# Fitting a nanobody to a helical patch on Aeromonas ParA

A protein surface that mixes hydrocarbon side chains with charged ones poses a double problem: a binder must shield the first from water without leaving the second buried and unpaired. The target here was such a surface on the chromosome partitioning protein ParA from Aeromonas, possibly a single domain of it. The binder was a 113-residue nanobody. All structures and all shifts in binding came from calculation, not from experiment.

Target sequence: MVVAHSKGGTGKTTAAVQLAGEMGITTLVDLDRHLCLATMNELRPDDMKWRLHSNVTGEQLAALIESDQDLLIDCGGYDSNLTRAAIAYSDIVICPANDDITELRGLVAFNDTLAEIEREYDLEQPLMGHVLTAKTHPSRRDFSRLTDAVASLPHLTMLTSKLSRRNDFGIMMDAGLGVTERTATAHSEAGKEVKALATEVMGILNS

Starting nanobody: QVQLQESGGGLVQPGGSLRLSCAASGTISDLDFMGWYRQAPGKERELVASIFEEGTTGYAESVEGRFTISRDNVKNTLYLQMNSLKPEDTAMYYCRDFEDDSWGQGTQVTVSS

A model of the two together, with the target as the first chain:
């Protein structure tokens, strides 16, 4: 199960769409009240529609989590009983962010939320959020404000992958698609970033 | 822009203690996103302690249990309490404001017999 979460951040819908596309996840849960995934699903071709669950109850979420299927759950930026349950039972938590101070504040708050969830659910393993550098210039190499802040936080860790600011993400998102869901864009620089991210995520899931 | 001034460094014997201070001035920061770094000769600068909004703190493994970061928002001062000092703690120590991305000029800590 993959959970995408970024309090106040950008790139969460992009990350969810790109990961779902590359990893072949077709059952999604949208816990964000803005329903961004529903908008994306309306744009998708009829033969590529997701099985999208929106406005789920706690019982419906529990049933989905207990099902023997791969899920992507978009928690959005809101802390709720539903988002906490999704995080507590997730296999991986992905947090898109850039190094804007507002996003760093959100990450610190999310670290504290992860600590609370770990205690609340009495988890046997440390609960970690995997921070994805998102929507930065492709040539940028110095992220020390973001990486140092994350390294100092006990419930966050950096992914080595990033999703840069690239035109192909925008173009394909206008069709509700990940860049690797079409041959024309699958081998682009955006497509290479998405494949690297999915490989890293699968490596963490299989470890 | 915030201005940062470190003080409290000096020479100390192994096992000793020091308290570093970082005074903030200029455009006022609430010291909500602060860190202490150190740089030994010939080495890269490393984060040793951080303090964030709501009081969340973090420490490097090499100093955990020995160093304590704190702040006094009335005095606009960040502190680093360093106990059980070792020769490998010898370095120039800097404070950083993550919000303004500002650095102090540093204060020298030397641990030797």

Residues are numbered sequentially along each chain, not by an antibody convention. Every change was made in the binder, and each variant was built on the running best and compared with it.

## E99D

The starting design had no reliable binding pose, so no contacts could be assigned to its E99, in CDR3. Shortening this acid to aspartate was predicted to diminish binding. The placement stayed uncertain, leaving no structural explanation.

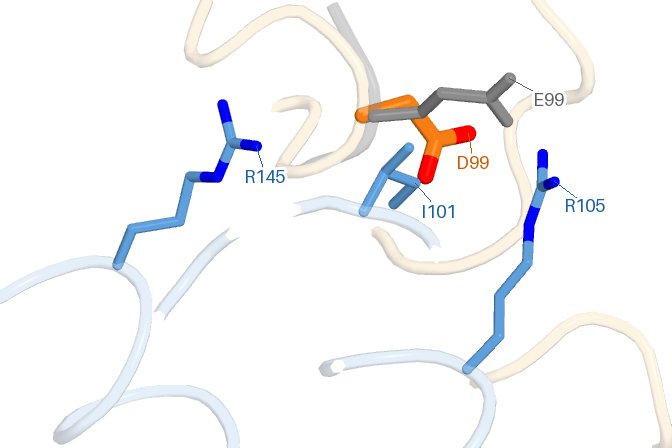
E99D near target I101, R105 and R145, with the old side chain gray, the new one orange and target residues blue. In every panel, a dashed line is a polar contact in that particular model; a bond that most other predictions lack is treated as absent in the text.

## G58L

Binder G58, in CDR2, likewise had no known partner. Leucine in its place scored below the start. The added hydrocarbon did not by itself settle the nanobody on a site.

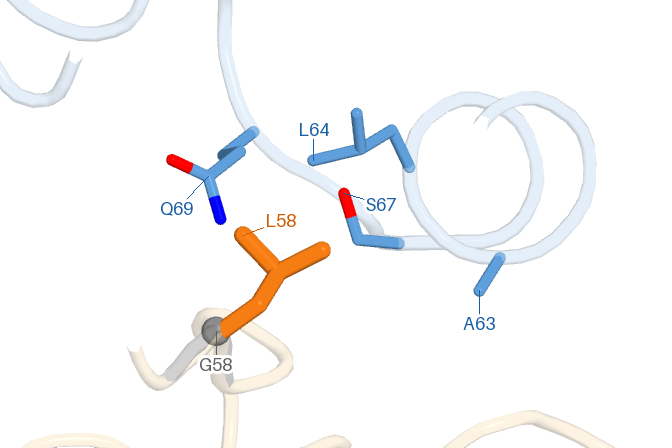
G58L near target A63, L64, S67 and Q69, with the old binder superposed on the new pose.

## G58A + R96M + F98W

This variant added a methyl group at position 58 and, in CDR3, removed a positive charge and enlarged a ring, all at positions without established contacts. The calculation disfavored it. Again no dependable pose emerged, and the start remained the running best.

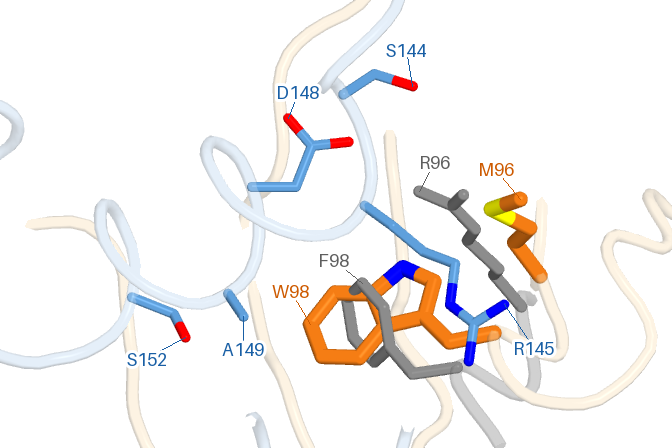
F98W and R96M near target S144, R145, D148, A149 and S152.

## D32E + E54D + G58L

Here an acid in CDR1 was lengthened, one in CDR2 was shortened, and G58 became leucine; none of the old residues had a defined partner. The combination was predicted to boost binding and became the running best.

A credible pose now appeared. Binder E32 and D54 both formed salt bridges with target R105, E32 also lay against target I101, and binder L58 rested on target V108 and L153. Arginine's broad guanidinium group can engage several carboxylates, and the new lengths may have let both acids reach it. Leucine had failed alone, so its value, if any, apparently depended on the accompanying changes.

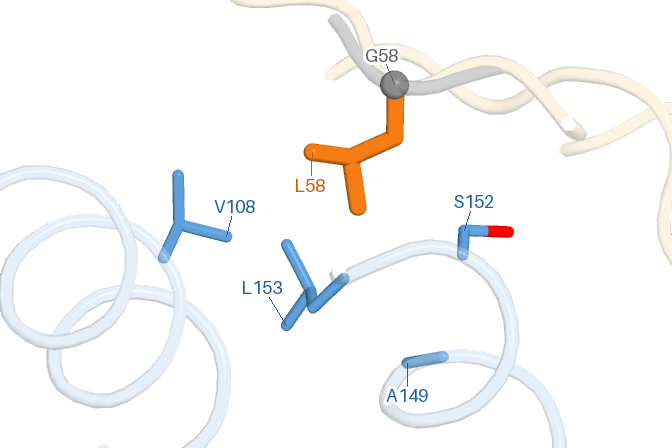
G58L near target V108, A149, S152 and L153, with the old binder superposed on the new pose.

## E32Y + F52Y + E99W

Binder E32 contacted target I101 and R105, while E99 only grazed target I101 and R145. Binder F52, in CDR2, lay against target I101, L104, R105 and V108. With tyrosines at 32 and 52 and tryptophan at 99, the variant scored far below the running best and lost its defined pose. A missing salt bridge or a hydroxyl forced into a nonpolar patch could have been responsible.

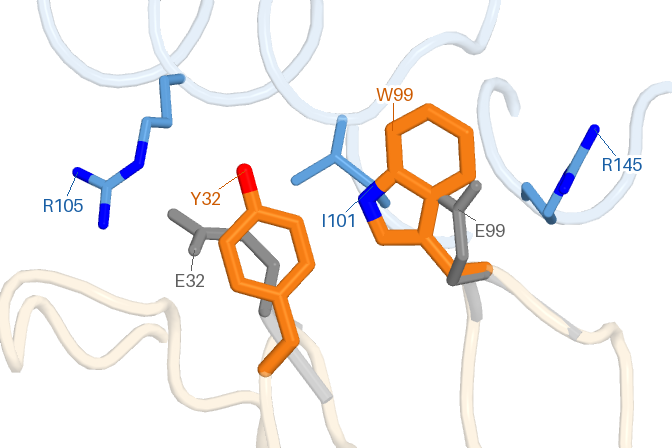
E99W and E32Y superposed on the earlier pose, near target I101, R105 and R145.

## F52Y + D54Y + Y59V

These changes altered the binder's F52 ring, its D54 salt bridge and Y59, which brushed target S152. They were predicted to be very harmful, and the placement became uncertain. Like the preceding variant, this one both added a hydroxyl at 52 and removed an acid from target R105, so the two effects could not be separated.

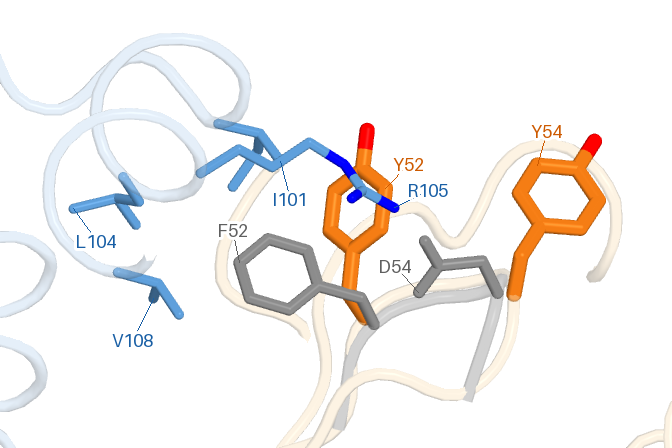
F52Y and D54Y superposed on the earlier pose, near target I101, L104, R105 and V108.

## F33T + F52W + D54E

Binder F33, in CDR1, shared target I101 and L104 with F52, and D54 paired with target R105. Shrinking the first ring to threonine, enlarging the second and lengthening the acid was strongly disfavored by the calculation. No reliable pose survived. Charge was conserved, which suggested a problem of shape or reach.

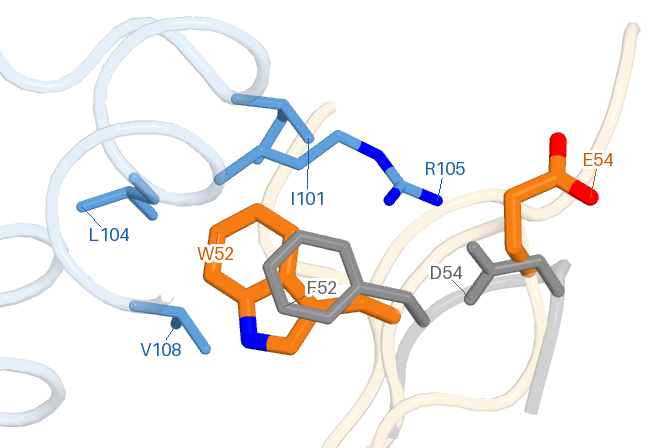
F52W and D54E superposed on the earlier pose, near target I101, L104, R105 and V108.

## F33Y + E99D

Binder F33, which covered target I101 and L104, gained a hydroxyl, and the lightly engaged E99 was shortened. The pair scored above the running best and was carried forward.

Y33 kept both contacts, D99 grazed only target I101, and binder L58 additionally reached target A149. The loops may have seated slightly differently, though this comparison could not divide the credit. E99D had been disfavored in the starting design, a reminder that an outcome belongs to its background.

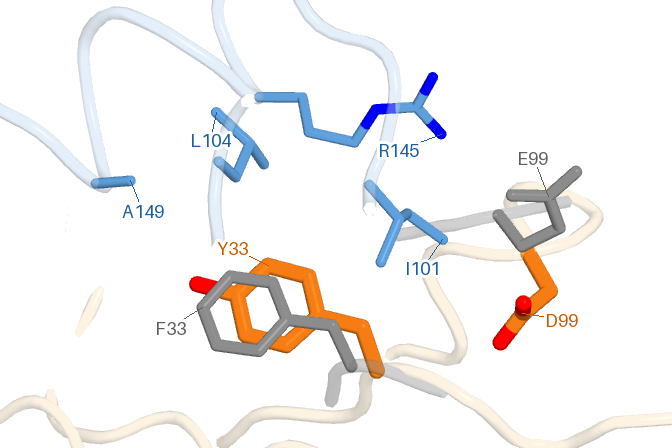
F33Y and E99D near target I101, L104, R145 and A149.

## E53D

Binder E53, in CDR2, had no lasting contact with the target. Removing one methylene was predicted to be helpful, and the change was kept.

D53 formed a salt bridge with target R105, joining binder E32 and D54. Since the charge was unchanged, the gain probably came from position: the shorter, less flexible side chain could hold its carboxylate where the arginine lay.

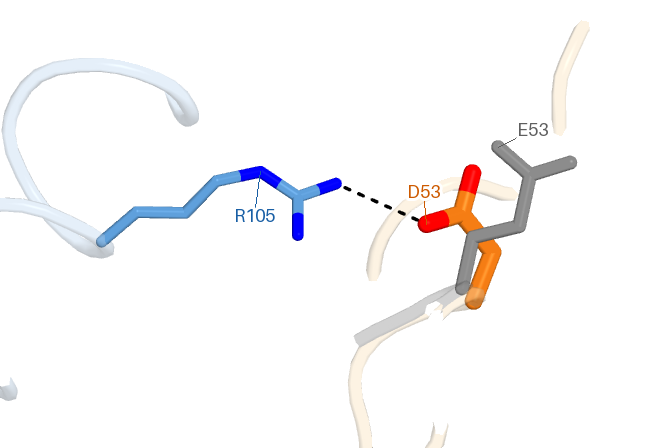
E53D beside target R105.

## E32D + Y33F + R96T

Binder E32 bridged to target R105, Y33 lay on target I101 and L104, and R96 hydrogen-bonded to target S144. Shortening the acid, removing the hydroxyl and replacing the arginine with threonine was predicted to diminish binding sharply. The pose became unreliable. Aspartate at 32 may have fallen short of its partner, although the other changes could also have contributed.

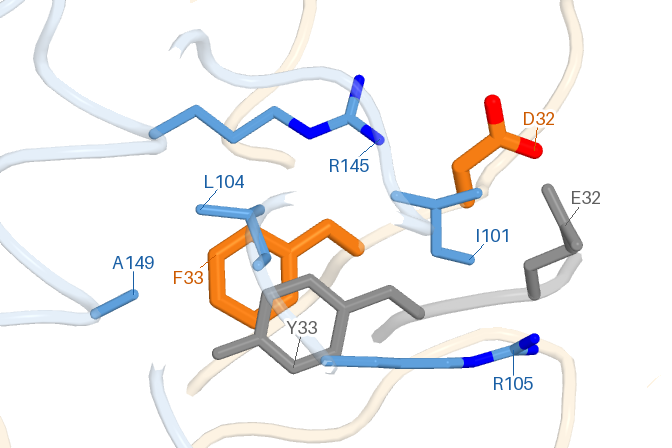
Y33F and E32D near target I101, L104, R105, R145 and A149.

## D54I

Binder D54, one of the acids paired with target R105, became isoleucine. This single change scored far below the running best, and no trustworthy pose remained. Isoleucine cannot form a salt bridge, and the neighboring acids apparently could not compensate.

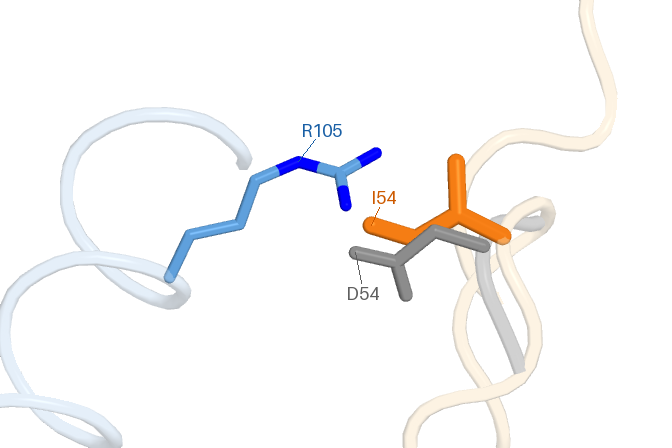
D54I superposed on the earlier pose, beside target R105.

## L58Y + R96I

Binder L58 sat against target V108, A149 and L153, and R96 bonded to target S144. The calculation heavily disfavored tyrosine and isoleucine in their places, and could no longer place the nanobody with confidence. The ring may have been too large for leucine's niche, or the lost hydrogen bond may have mattered.

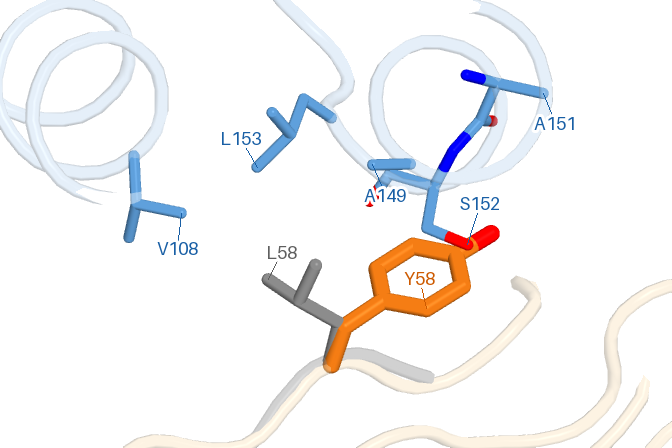
L58Y superposed on the earlier pose, near target V108, A149, S152 and L153.

## F52E + D53S

Glutamate replaced binder F52 on the patch around target L104 and V108, and serine replaced D53, a partner of target R105. Predicted binding fell steeply, and the pose was lost. Moving the negative charge one position along probably set it against hydrocarbon while also breaking a salt bridge.

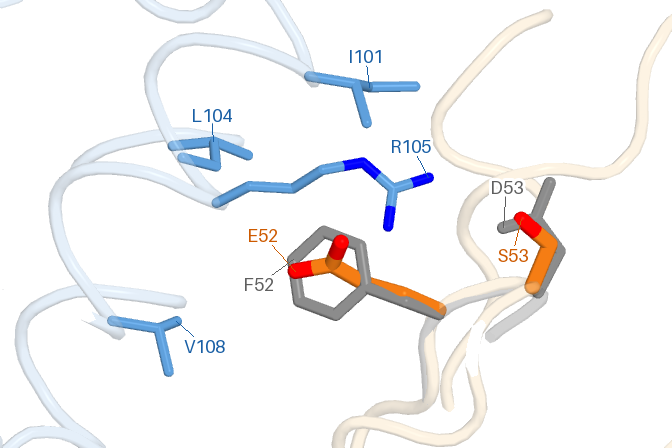
F52E and D53S superposed on the earlier pose, near target I101, L104, R105 and V108.

## F52I

Binder F52, spanning target I101, L104, R105 and V108, was changed alone to isoleucine. This was predicted to be severely harmful and left no settled pose. Hydrophobicity alone therefore seemed insufficient. A flat phenyl ring probably covered this stretch of helix in a way that a smaller, branched side chain could not.

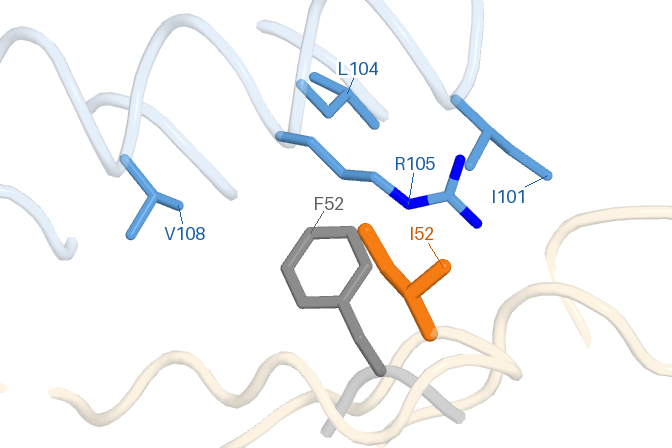
F52I near target I101, L104, R105 and V108.

## F52Q + D53W + T56V

This variant replaced the binder's F52 ring, its salt-bridging D53 and T56, which lightly touched target V108. It scored far below the running best and had no dependable placement. Losing both the ring and an acid offered a likely reason, so little could be learned about V56.

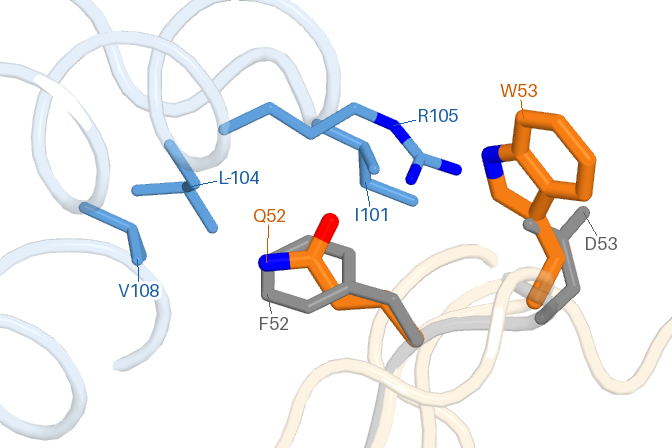
F52Q and D53W superposed on the earlier pose, near target I101, L104, R105 and V108.

## D30S + L31I + T57A

Binder D30 and L31, in CDR1, and T57, in CDR2, made no steady contact with the target. Their joint replacement was favored by the calculation and became the running best.

The new residues made no steady contact either, and binder L58 lost its contact with target A149. The contacts did not explain the gain; an indirect effect on loop shape or overall charge was possible.

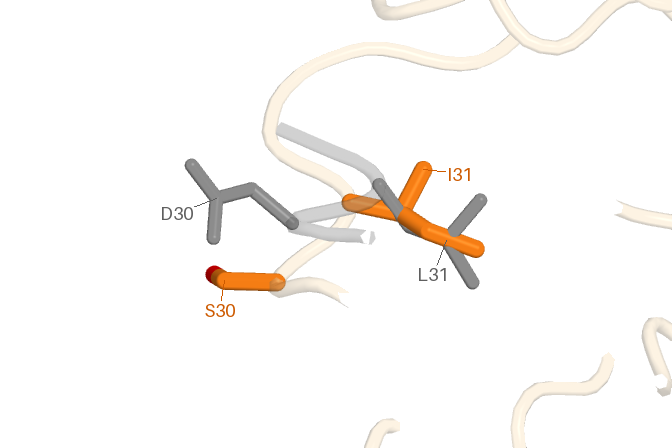
D30S and L31I, with no target residue close enough to be drawn.

## Y33F

Binder Y33, resting on target I101 and L104, lost only its hydroxyl. The change was predicted to diminish binding and was not kept.

F33 touched the same residues, and binder R96 even gained a salt bridge with target D148. The comparison isolated a preference for tyrosine, but the contacts gave no reason for it.

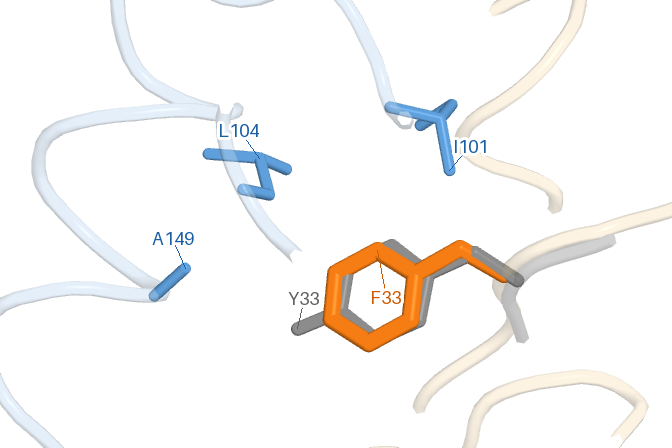
Y33F near target I101, L104 and A149.

## F98W

Binder F98, in CDR3, lay against target R145 and shared a backbone hydrogen bond with it. Tryptophan here scored far below the running best.

W98 retained both interactions and also reached the target's D99 and I101. Additional contact thus did not ensure better predicted binding. The larger ring may have strained the loop or crowded the interface.

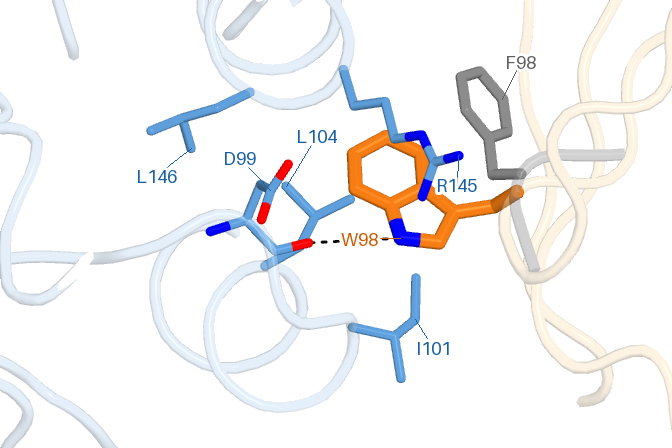
F98W near target D99, I101, L104, R145 and L146.

## What the predictions favor at this site

The best design carried D30S + L31I + D32E + F33Y + E53D + E54D + T57A + G58L + E99D. It scored far above the start and had a confidently modelled interface.

Final nanobody: QVQLQESGGGLVQPGGSLRLSCAASGTISSIEYMGWYRQAPGKERELVASIFDDGTALYAESVEGRFTISRDNVKNTLYLQMNSLKPEDTAMYYCRDFDDDSWGQGTQVTVSS

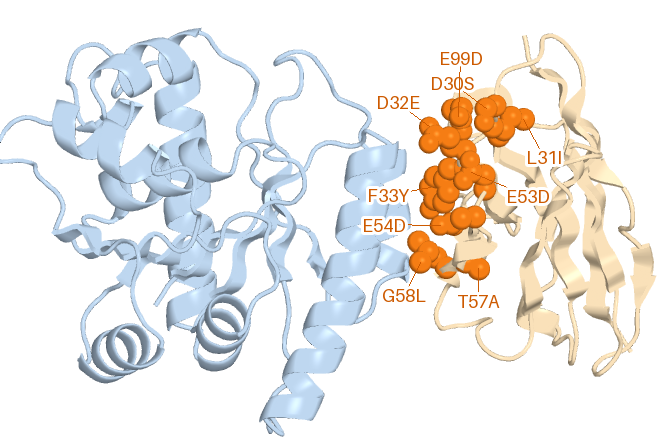
The final complex, with the target pale blue, the binder pale orange and side chains that differ from the start as orange spheres.

The predictions favored acids around target R105, with length chosen by position: glutamate at binder 32 and aspartate at 53 and 54. Beside them, target I101, L104 and V108 called for nonpolar cover, supplied by binder F52 and Y33, with L58 spanning target V108 and L153.

On the second helix, binder F98 met target R145, R96 hydrogen-bonded to target S144, and framework residues Y37 and L47 contacted target D148. Binder D101 lay near the like-charged target D142, a possible repulsion that went untested.

The calculations argued against removing the acids around target R105, dropping the hydroxyl at binder 33 or enlarging F98. Every variant that replaced F52 was strongly disfavored, although only isoleucine was tested alone. Overall, they favored well-placed carboxylates and closely fitted rings over added bulk.